# Recognition of an SMI1/KNR4 family protein by an antibody Fv

A phenylalanine sits beside a proline in a loop of the target, an SMI1/KNR4 family protein, and both variable domains of the antibody gather around its ring. Nearby lie further aromatic side chains, a glutamate and an aspartate.

Target sequence: MNMRAKNTRETITRASALPFAETYKPCDTDQLEKFIDRLITSGHGWSDEITDFLTISNGFFYNGIYVYSLGSDETPDFMDMITANLQWDIADRLPGCVMFGRSDEEVYVYNQPENKFQILDLTGWDEYYAFDTMNELLEFVISERI

Starting design: VH: QVQLQESGPGLVKPSETLSLTCTVSGFSDNSKAIHWVRQAPGKGLEWLGVINYSGITGYNTPFTSRLTISVDTSKNQFSLKLSSVTAADTAVYYCARWEQMLLLHWGQGTLVTVSS VL: EIVLTQSPDFQSVTPKEKVTITCRASQSVIGMLHWYQQKPDQSPKLLIKHATTLQSGIPSRFSGSGSGTDFTLTINSLEAEDAATYYCQQTMKQPLTFGQGTKLEIK

Predicted structure:
Amino acid sequence: MNMRAKNTRETITRASALPFAETYKPCDTDQLEKFIDRLITSGHGWSDEITDFLTISNGFFYNGIYVYSLGSDETPDFMDMITANLQWDIADRLPGCVMFGRSDEEVYVYNQPENKFQILDLTGWDEYYAFDTMNELLEFVISERI
Amino acid sequence: QVQLQESGPGLVKPSETLSLTCTVSGFSDNSKAIHWVRQAPGKGLEWLGVINYSGITGYNTPFTSRLTISVDTSKNQFSLKLSSVTAADTAVYYCARWEQMLLLHWGQGTLVTVSS
Amino acid sequence: EIVLTQSPDFQSVTPKEKVTITCRASQSVIGMLHWYQQKPDQSPKLLIKHATTLQSGIPSRFSGSGSGTDFTLTINSLEAEDAATYYCQQTMKQPLTFGQGTKLEIK
């Protein structure tokens, strides 16, 4: 297990101990590759960090924030990543990005052109914060809600 | 099949501590958080707080000074203690299990009356 | 804290008619809004989860709609056993909150 995958597993382990947290069974690897191909072909970006997360937990929820799932039978339709990226027209709004999570007021995206993970304002889509890794972004938004 | 069961004394005197137990059984996943909700007679539902199997809690703000929720994982038992009770704490008390981002499984409830 | 306001508080309805109950949230809960039915001396019974999904074993005359802040529970062709109090509940943020309830009676 490489250091990135170990760090992701540690983040998910800590988060899953929280009283409101929900984790899900891993995304099937073959299905995940197909979903990634659909997203990339549609003009979105992708990071191996998102793959690392979804192969441990296909989605996540904690106290007002969530990470989208891919093809899950355990999460509601509004938590599906492909559905969310289509609903918000991310391919046109943010070319080369993928929306991988959100809160009621914020959107969590991976920006492949700039190779950064961002928290954006849901209304104006302005950057509030940027992070080098998905785990840093997740630990930040989770810590604000403990 | 009954999978959550509340138990405790039905009568508690004012100023004393209300103490309840929720026994959880029959689930294959013993990692889901347990919540406590109450309902005064003829009134609506009020969320009290939550605990996970690691003992981490969250309390509704009005109760933070009086409420203690705890867990005994070896017995799959969750406890609620509410101190300094008054007649306003008379209610049916429910425990409920968190799953699928909601309170999916509920106990039958137990009535606690606060009276001299 | 997210306040849920139901309307109406009380409704007396004739069997076989359509009933609509609304729930308005003070801030967005996205789709984390659930509907419960409660009969006297019983625990709340889940009807609709995540705004629109019918819980297993619940009759198809029940349906839910809405997202964000405005939600509706609909009973198509009311039956006598549907006399109960109905609650919406959000699970988006702590503290978890319930609507004040809608009591439904049969005339």

Numbering is sequential along each chain rather than by an antibody scheme. Binder residues are marked VH or VL, and unmarked residues belong to the target. All structures and outcomes here come from computation, not from measurement. Each step is compared with the current lead, initially the starting design.

## CDR-H2 and the Pro19 loop

Step 1 makes the mutation VH N52D, and the predicted outcome for binding is a decline. VH Asn52 hydrogen-bonds to the backbone of Ala17 and rests against Pro19, whereas the aspartate gives up both contacts and meets Phe20. VH Val50 also loses Pro19, and VL Gln94 loses Asn63. A likely reason is that a carboxylate cannot replace the amide as a hydrogen-bond donor. The asparagine stays.

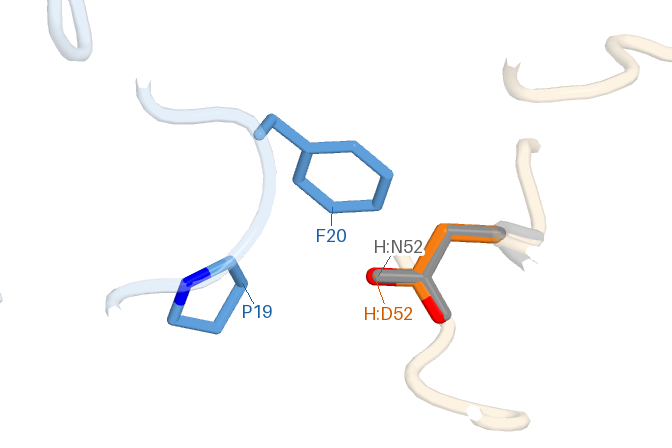
VH N52D near Pro19 and Phe20, with the old binder laid onto the new pose, the old side chain gray, the new one orange and target residues blue. In every panel, a dashed line is a polar contact in that particular model; a bond that most other predictions lack is treated as absent in the text.

After VH G58D in step 2, the predicted affinity is much higher. The glycine has no steady contact with the target, while the aspartate lies against Pro19. No salt bridge appears, so the benefit may come from covering the proline or from restraining a flexible backbone. This variant becomes the current lead.

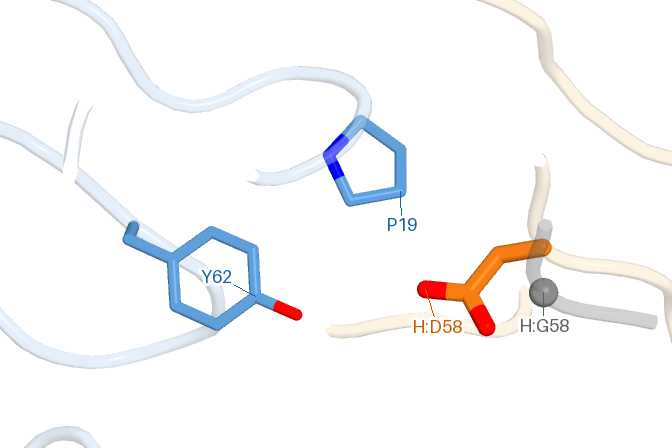
VH G58D with Pro19 and Tyr62.

## Around Phe20, Phe61 and Phe78

For modelled binding, VH M101Y in step 3 is strongly detrimental. In CDR-H3, VH Met101 fits against Glu22, Phe61, Pro76 and Met79, and its backbone hydrogen-bonds to Glu22. Tyrosine keeps these neighbours and adds a hydrogen bond to Tyr24, while VH Lys32 gains a salt bridge with Glu22. However, the backbone bond disappears, as does the contact of VL Met32 with Tyr66. Flexible methionine probably suits this surface better than a rigid ring, and it is retained.

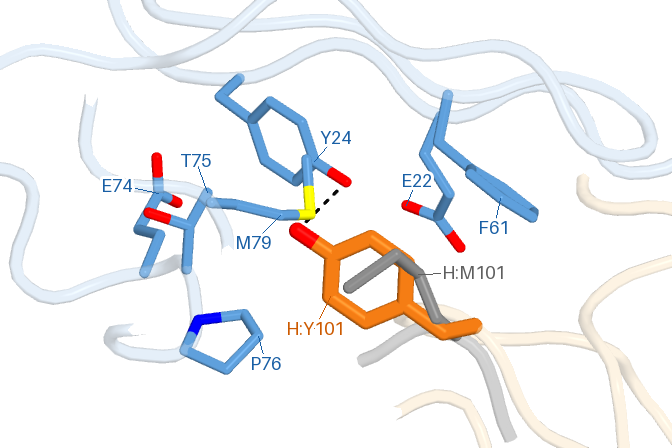
VH M101Y among Glu22, Tyr24, Phe61, Pro76 and Met79.

Step 4 combines VH I56V/D58L with VL Q27S/G31D, and computed binding declines. VH Val56 still meets Pro19, VH Leu58 reaches both Pro19 and Phe20, and VH Asn52 gains a hydrogen bond to the Leu18 backbone. In CDR-L1, VL Ser27 loses the glutamine's faint contact with Asp104, while VL Asp31 presses on Phe78. Placing a charge against that ring could be costly, as could removing VH Asp58, but the effects cannot be separated. None of these mutations is kept.

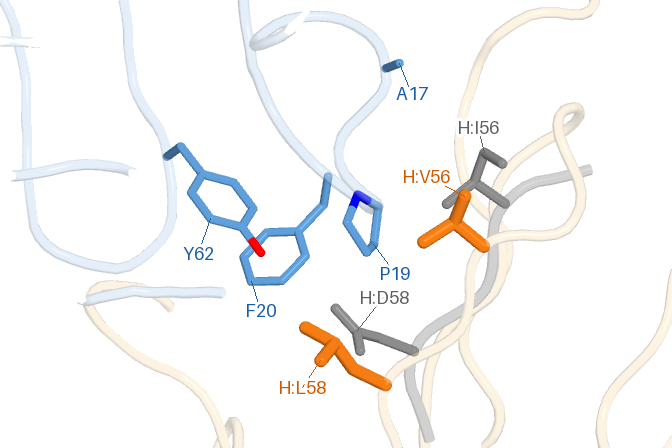
VH I56V/D58L with Ala17, Pro19, Phe20 and Tyr62.

After VH V50W in step 5, the expected affinity is much lower. In the current lead, this CDR-H2 valine sits against Phe20. With tryptophan the complex cannot be modelled reliably, so the new contacts are unknown. The indole is plausibly too large for the space beside Phe20, and valine remains.

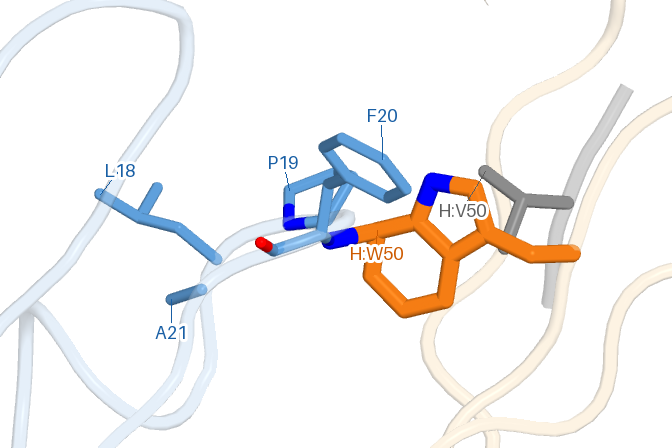
VH V50W with the target loop from Leu18 to Ala21.

In step 6, VL G31L is detrimental to predicted binding. The glycine only grazes Phe78. Leucine makes fuller contact, but neighbouring VL Ile30 loses its own hold on the ring. Elsewhere, VH Trp98 gains Phe61 and the VH Gln100 backbone bonds to Glu22, without rescuing the result. Glycine, which stays, may leave the room or backbone freedom that CDR-L1 needs.

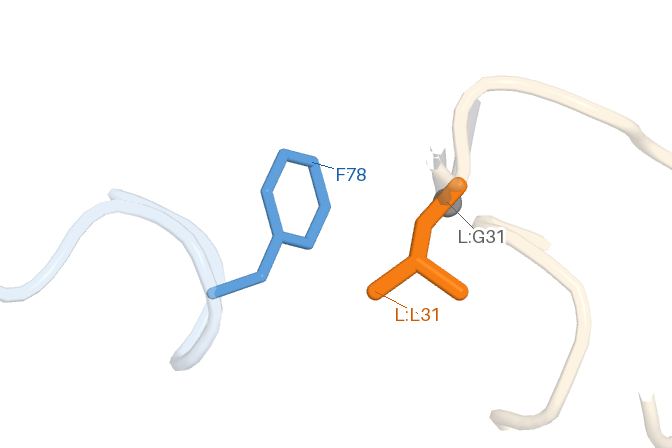
VL G31L beside Phe78.

## The CDR3 loops and the edge of CDR-H2

Step 7 introduces VH W98Y, with essentially no change in computed binding. The CDR-H3 tryptophan contacts Phe20 and hydrogen-bonds to Glu22. Tyrosine lies against both without that bond, while new hydrogen bonds join VH Asn52 to the Leu18 backbone and the VH Gln100 backbone to Glu22. Another aromatic ring appears to be an adequate substitute, though the current lead keeps tryptophan.

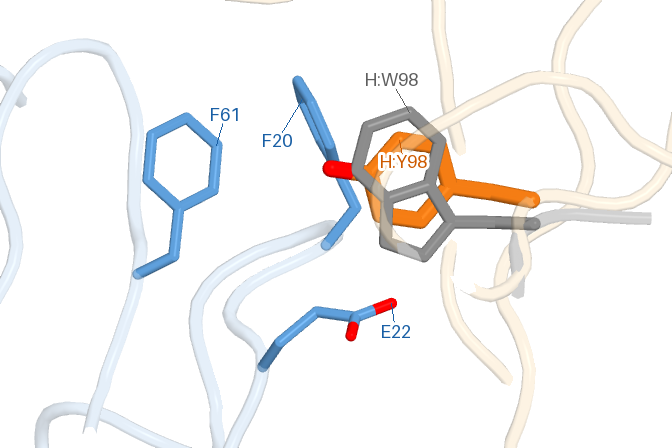
VH W98Y with Phe20, Glu22 and Phe61.

After VL M92N in step 8, the modelled affinity is higher. Both residues link the CDR-L3 backbone to that of Gly64 through a hydrogen bond. Asparagine trades the methionine's packing against Gly64 and Asp104 for a hydrogen bond to Tyr66. Meanwhile VH Trp98 gains Phe61, VH Met101 loses its backbone bond to Glu22, and VL Lys93 parts from Gly64. A short amide seems better matched to this polar patch than a long nonpolar chain. The mutation is carried forward.

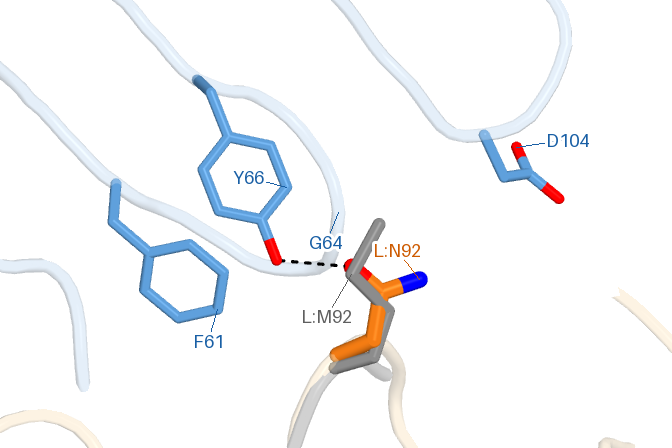
VL M92N with Phe61, Gly64, Tyr66 and Asp104.

As far as predicted binding goes, VH S54A in step 9 is neutral. Neither serine nor alanine at this CDR-H2 position makes lasting contact with the target, so the hydroxyl presumably contributes little. The current lead is unchanged.

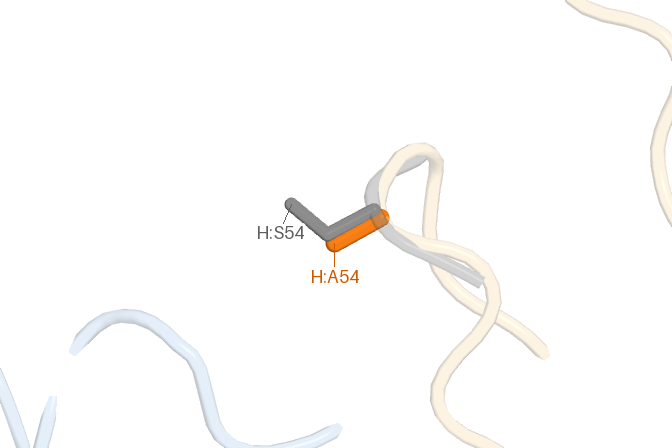
VH S54A, with no target residue near enough to be drawn.

Step 10 joins VH W98P to VL S28T/N92R/L96I, and the computed outcome is a steep decline. In the current lead, VH Trp98 contacts Phe20 and Phe61 and hydrogen-bonds to Glu22 and the Phe20 backbone. VL Asn92 bonds to Gly64 and Tyr66, VL Leu96 touches Phe20, and VL Ser28 brushes Asp104. The variant yields no dependable bound structure. Replacing an aromatic ring with proline is a plausible cause, as is crowding by arginine, but no single mutation can be blamed. The set is discarded.

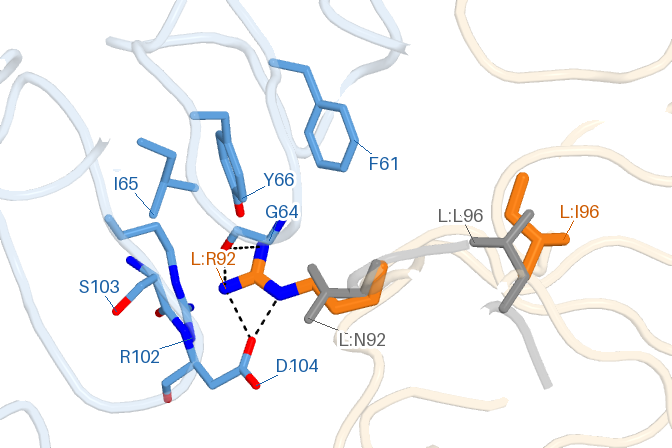
VL N92R/L96I with target residues including Phe61, Gly64, Tyr66 and Asp104.

## The Phe20 pocket and the periphery

After VH N52S/S54A and VL Q55H/Q94A in step 11, the predicted affinity is higher. VH Ser52 preserves the Ala17 backbone bond and the Pro19 contact, consistent with a need for a donor that aspartate could not meet. VH Ala54 now brushes Ala17, and VL His55, like the glutamine before it, has no steady target contact. VL Ala94 stops packing against Asn63 but keeps its backbone bond to that residue and its contact with Phe20. VH Ile56 gains Leu18, and VH Asp58 gains Phe20. Smaller side chains may let the target loop settle more closely, although the credit belongs to the set, which enters the current lead.

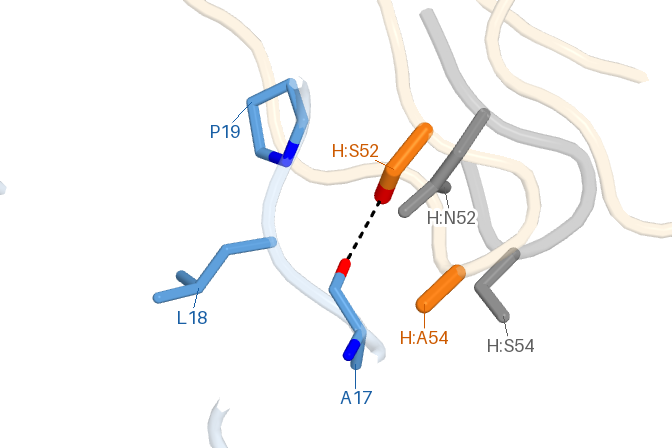
VH N52S/S54A with Ala17, Leu18 and Pro19.

For expected binding, VH W98K in step 12 is strongly detrimental. Lysine forms a salt bridge with Glu22 and a hydrogen bond to the Ala21 backbone, and VH Ala33 gains Pro19. Lost is the tryptophan's packing against Phe20 and Phe61. Given that tyrosine is tolerated, aromatic surface appears to matter more here than charge pairing. Tryptophan stays.

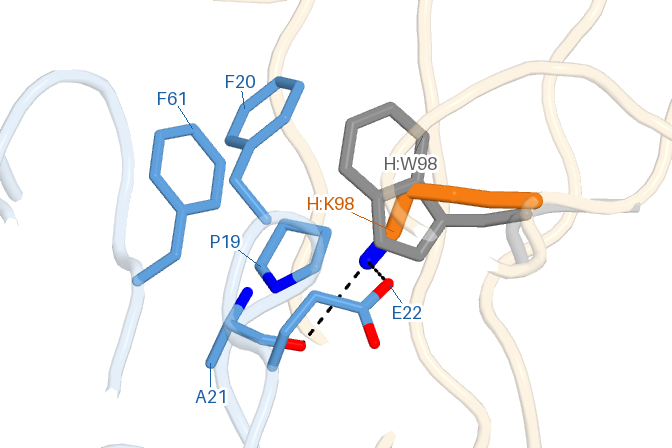
VH W98K with Pro19, Phe20, Ala21, Glu22 and Phe61.

Step 13 makes the mutation VH H35V, and modelled binding is essentially unchanged. The CDR-H1 histidine lies against Phe20, whereas valine scarcely reaches it, and VH Asp58 also loses that ring. These contacts seem dispensable, perhaps because other residues still surround Phe20. The mutation is not adopted.

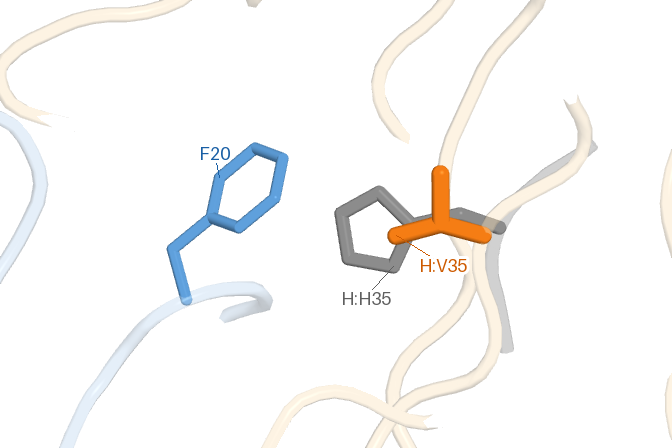
VH H35V beside Phe20.

After VL S28N in step 14, the computed affinity is about the same. The CDR-L1 serine only skims Asp104, and asparagine has similarly marginal contact with Arg102 and Asp104, as might be expected at the rim of an interface. Serine is retained.

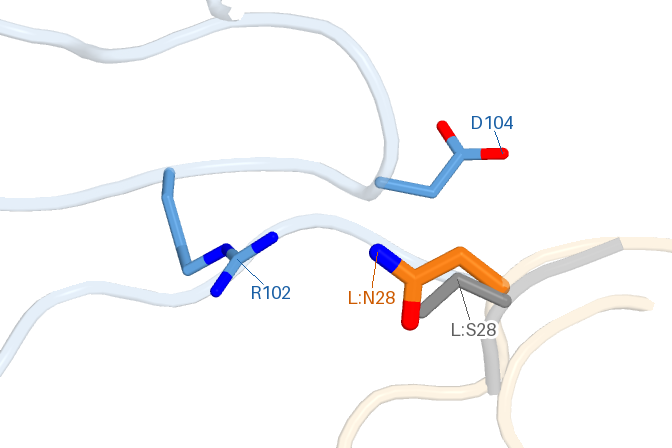
VL S28N near Arg102 and Asp104.

## The assembled interface

The best design of the series is the lead from step 11. It carries VH N52S/S54A/G58D and VL Q55H/M92N/Q94A, and is predicted to bind far better than the start.

Final design: VH: QVQLQESGPGLVKPSETLSLTCTVSGFSDNSKAIHWVRQAPGKGLEWLGVISYAGITDYNTPFTSRLTISVDTSKNQFSLKLSSVTAADTAVYYCARWEQMLLLHWGQGTLVTVSS VL: EIVLTQSPDFQSVTPKEKVTITCRASQSVIGMLHWYQQKPDQSPKLLIKHATTLHSGIPSRFSGSGSGTDFTLTINSLEAEDAATYYCQQTNKAPLTFGQGTKLEIK

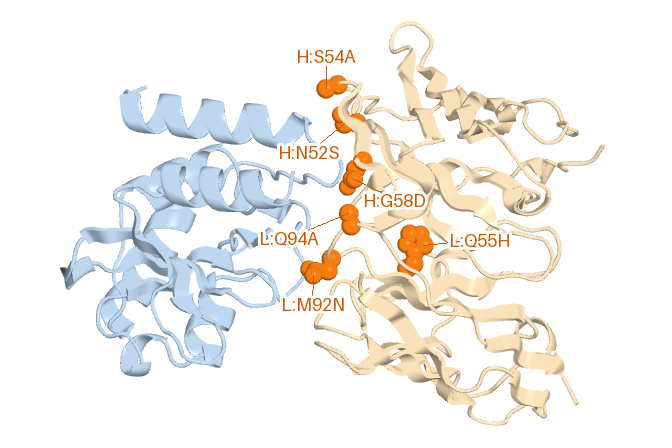
The final complex, with the target pale blue, the binder pale orange and side chains that differ from the start as orange spheres.

The predictions favor a binder that encloses Pro19 and Phe20 without crowding them. That means an aromatic ring at VH 98, a compact side chain such as valine at VH 50, a small hydrogen-bond donor at VH 52, and aspartate over glycine at VH 58. VH Trp47, VH Ile56, VL Ala94 and VL Leu96 help line this pocket.

Across Phe61, Pro76 and Phe78, the favored designs keep flexible methionine at VH 101, nonpolar VL Ile30 and VL Met32, and glycine at VL 31. At the polar patch, they place asparagine at VL 92 to bond with Tyr66, alongside backbone bonds to Asn63 and Gly64 and a salt bridge from VL Lys93 to Asp104. VH 35, VH 54 and VL 28 tolerate the substitutions tried. The predictions argue against aspartate at VH 52, added bulk at VH 50, VH 101 or VL 31, and trading the aromatic packing of VH 98 for a salt bridge.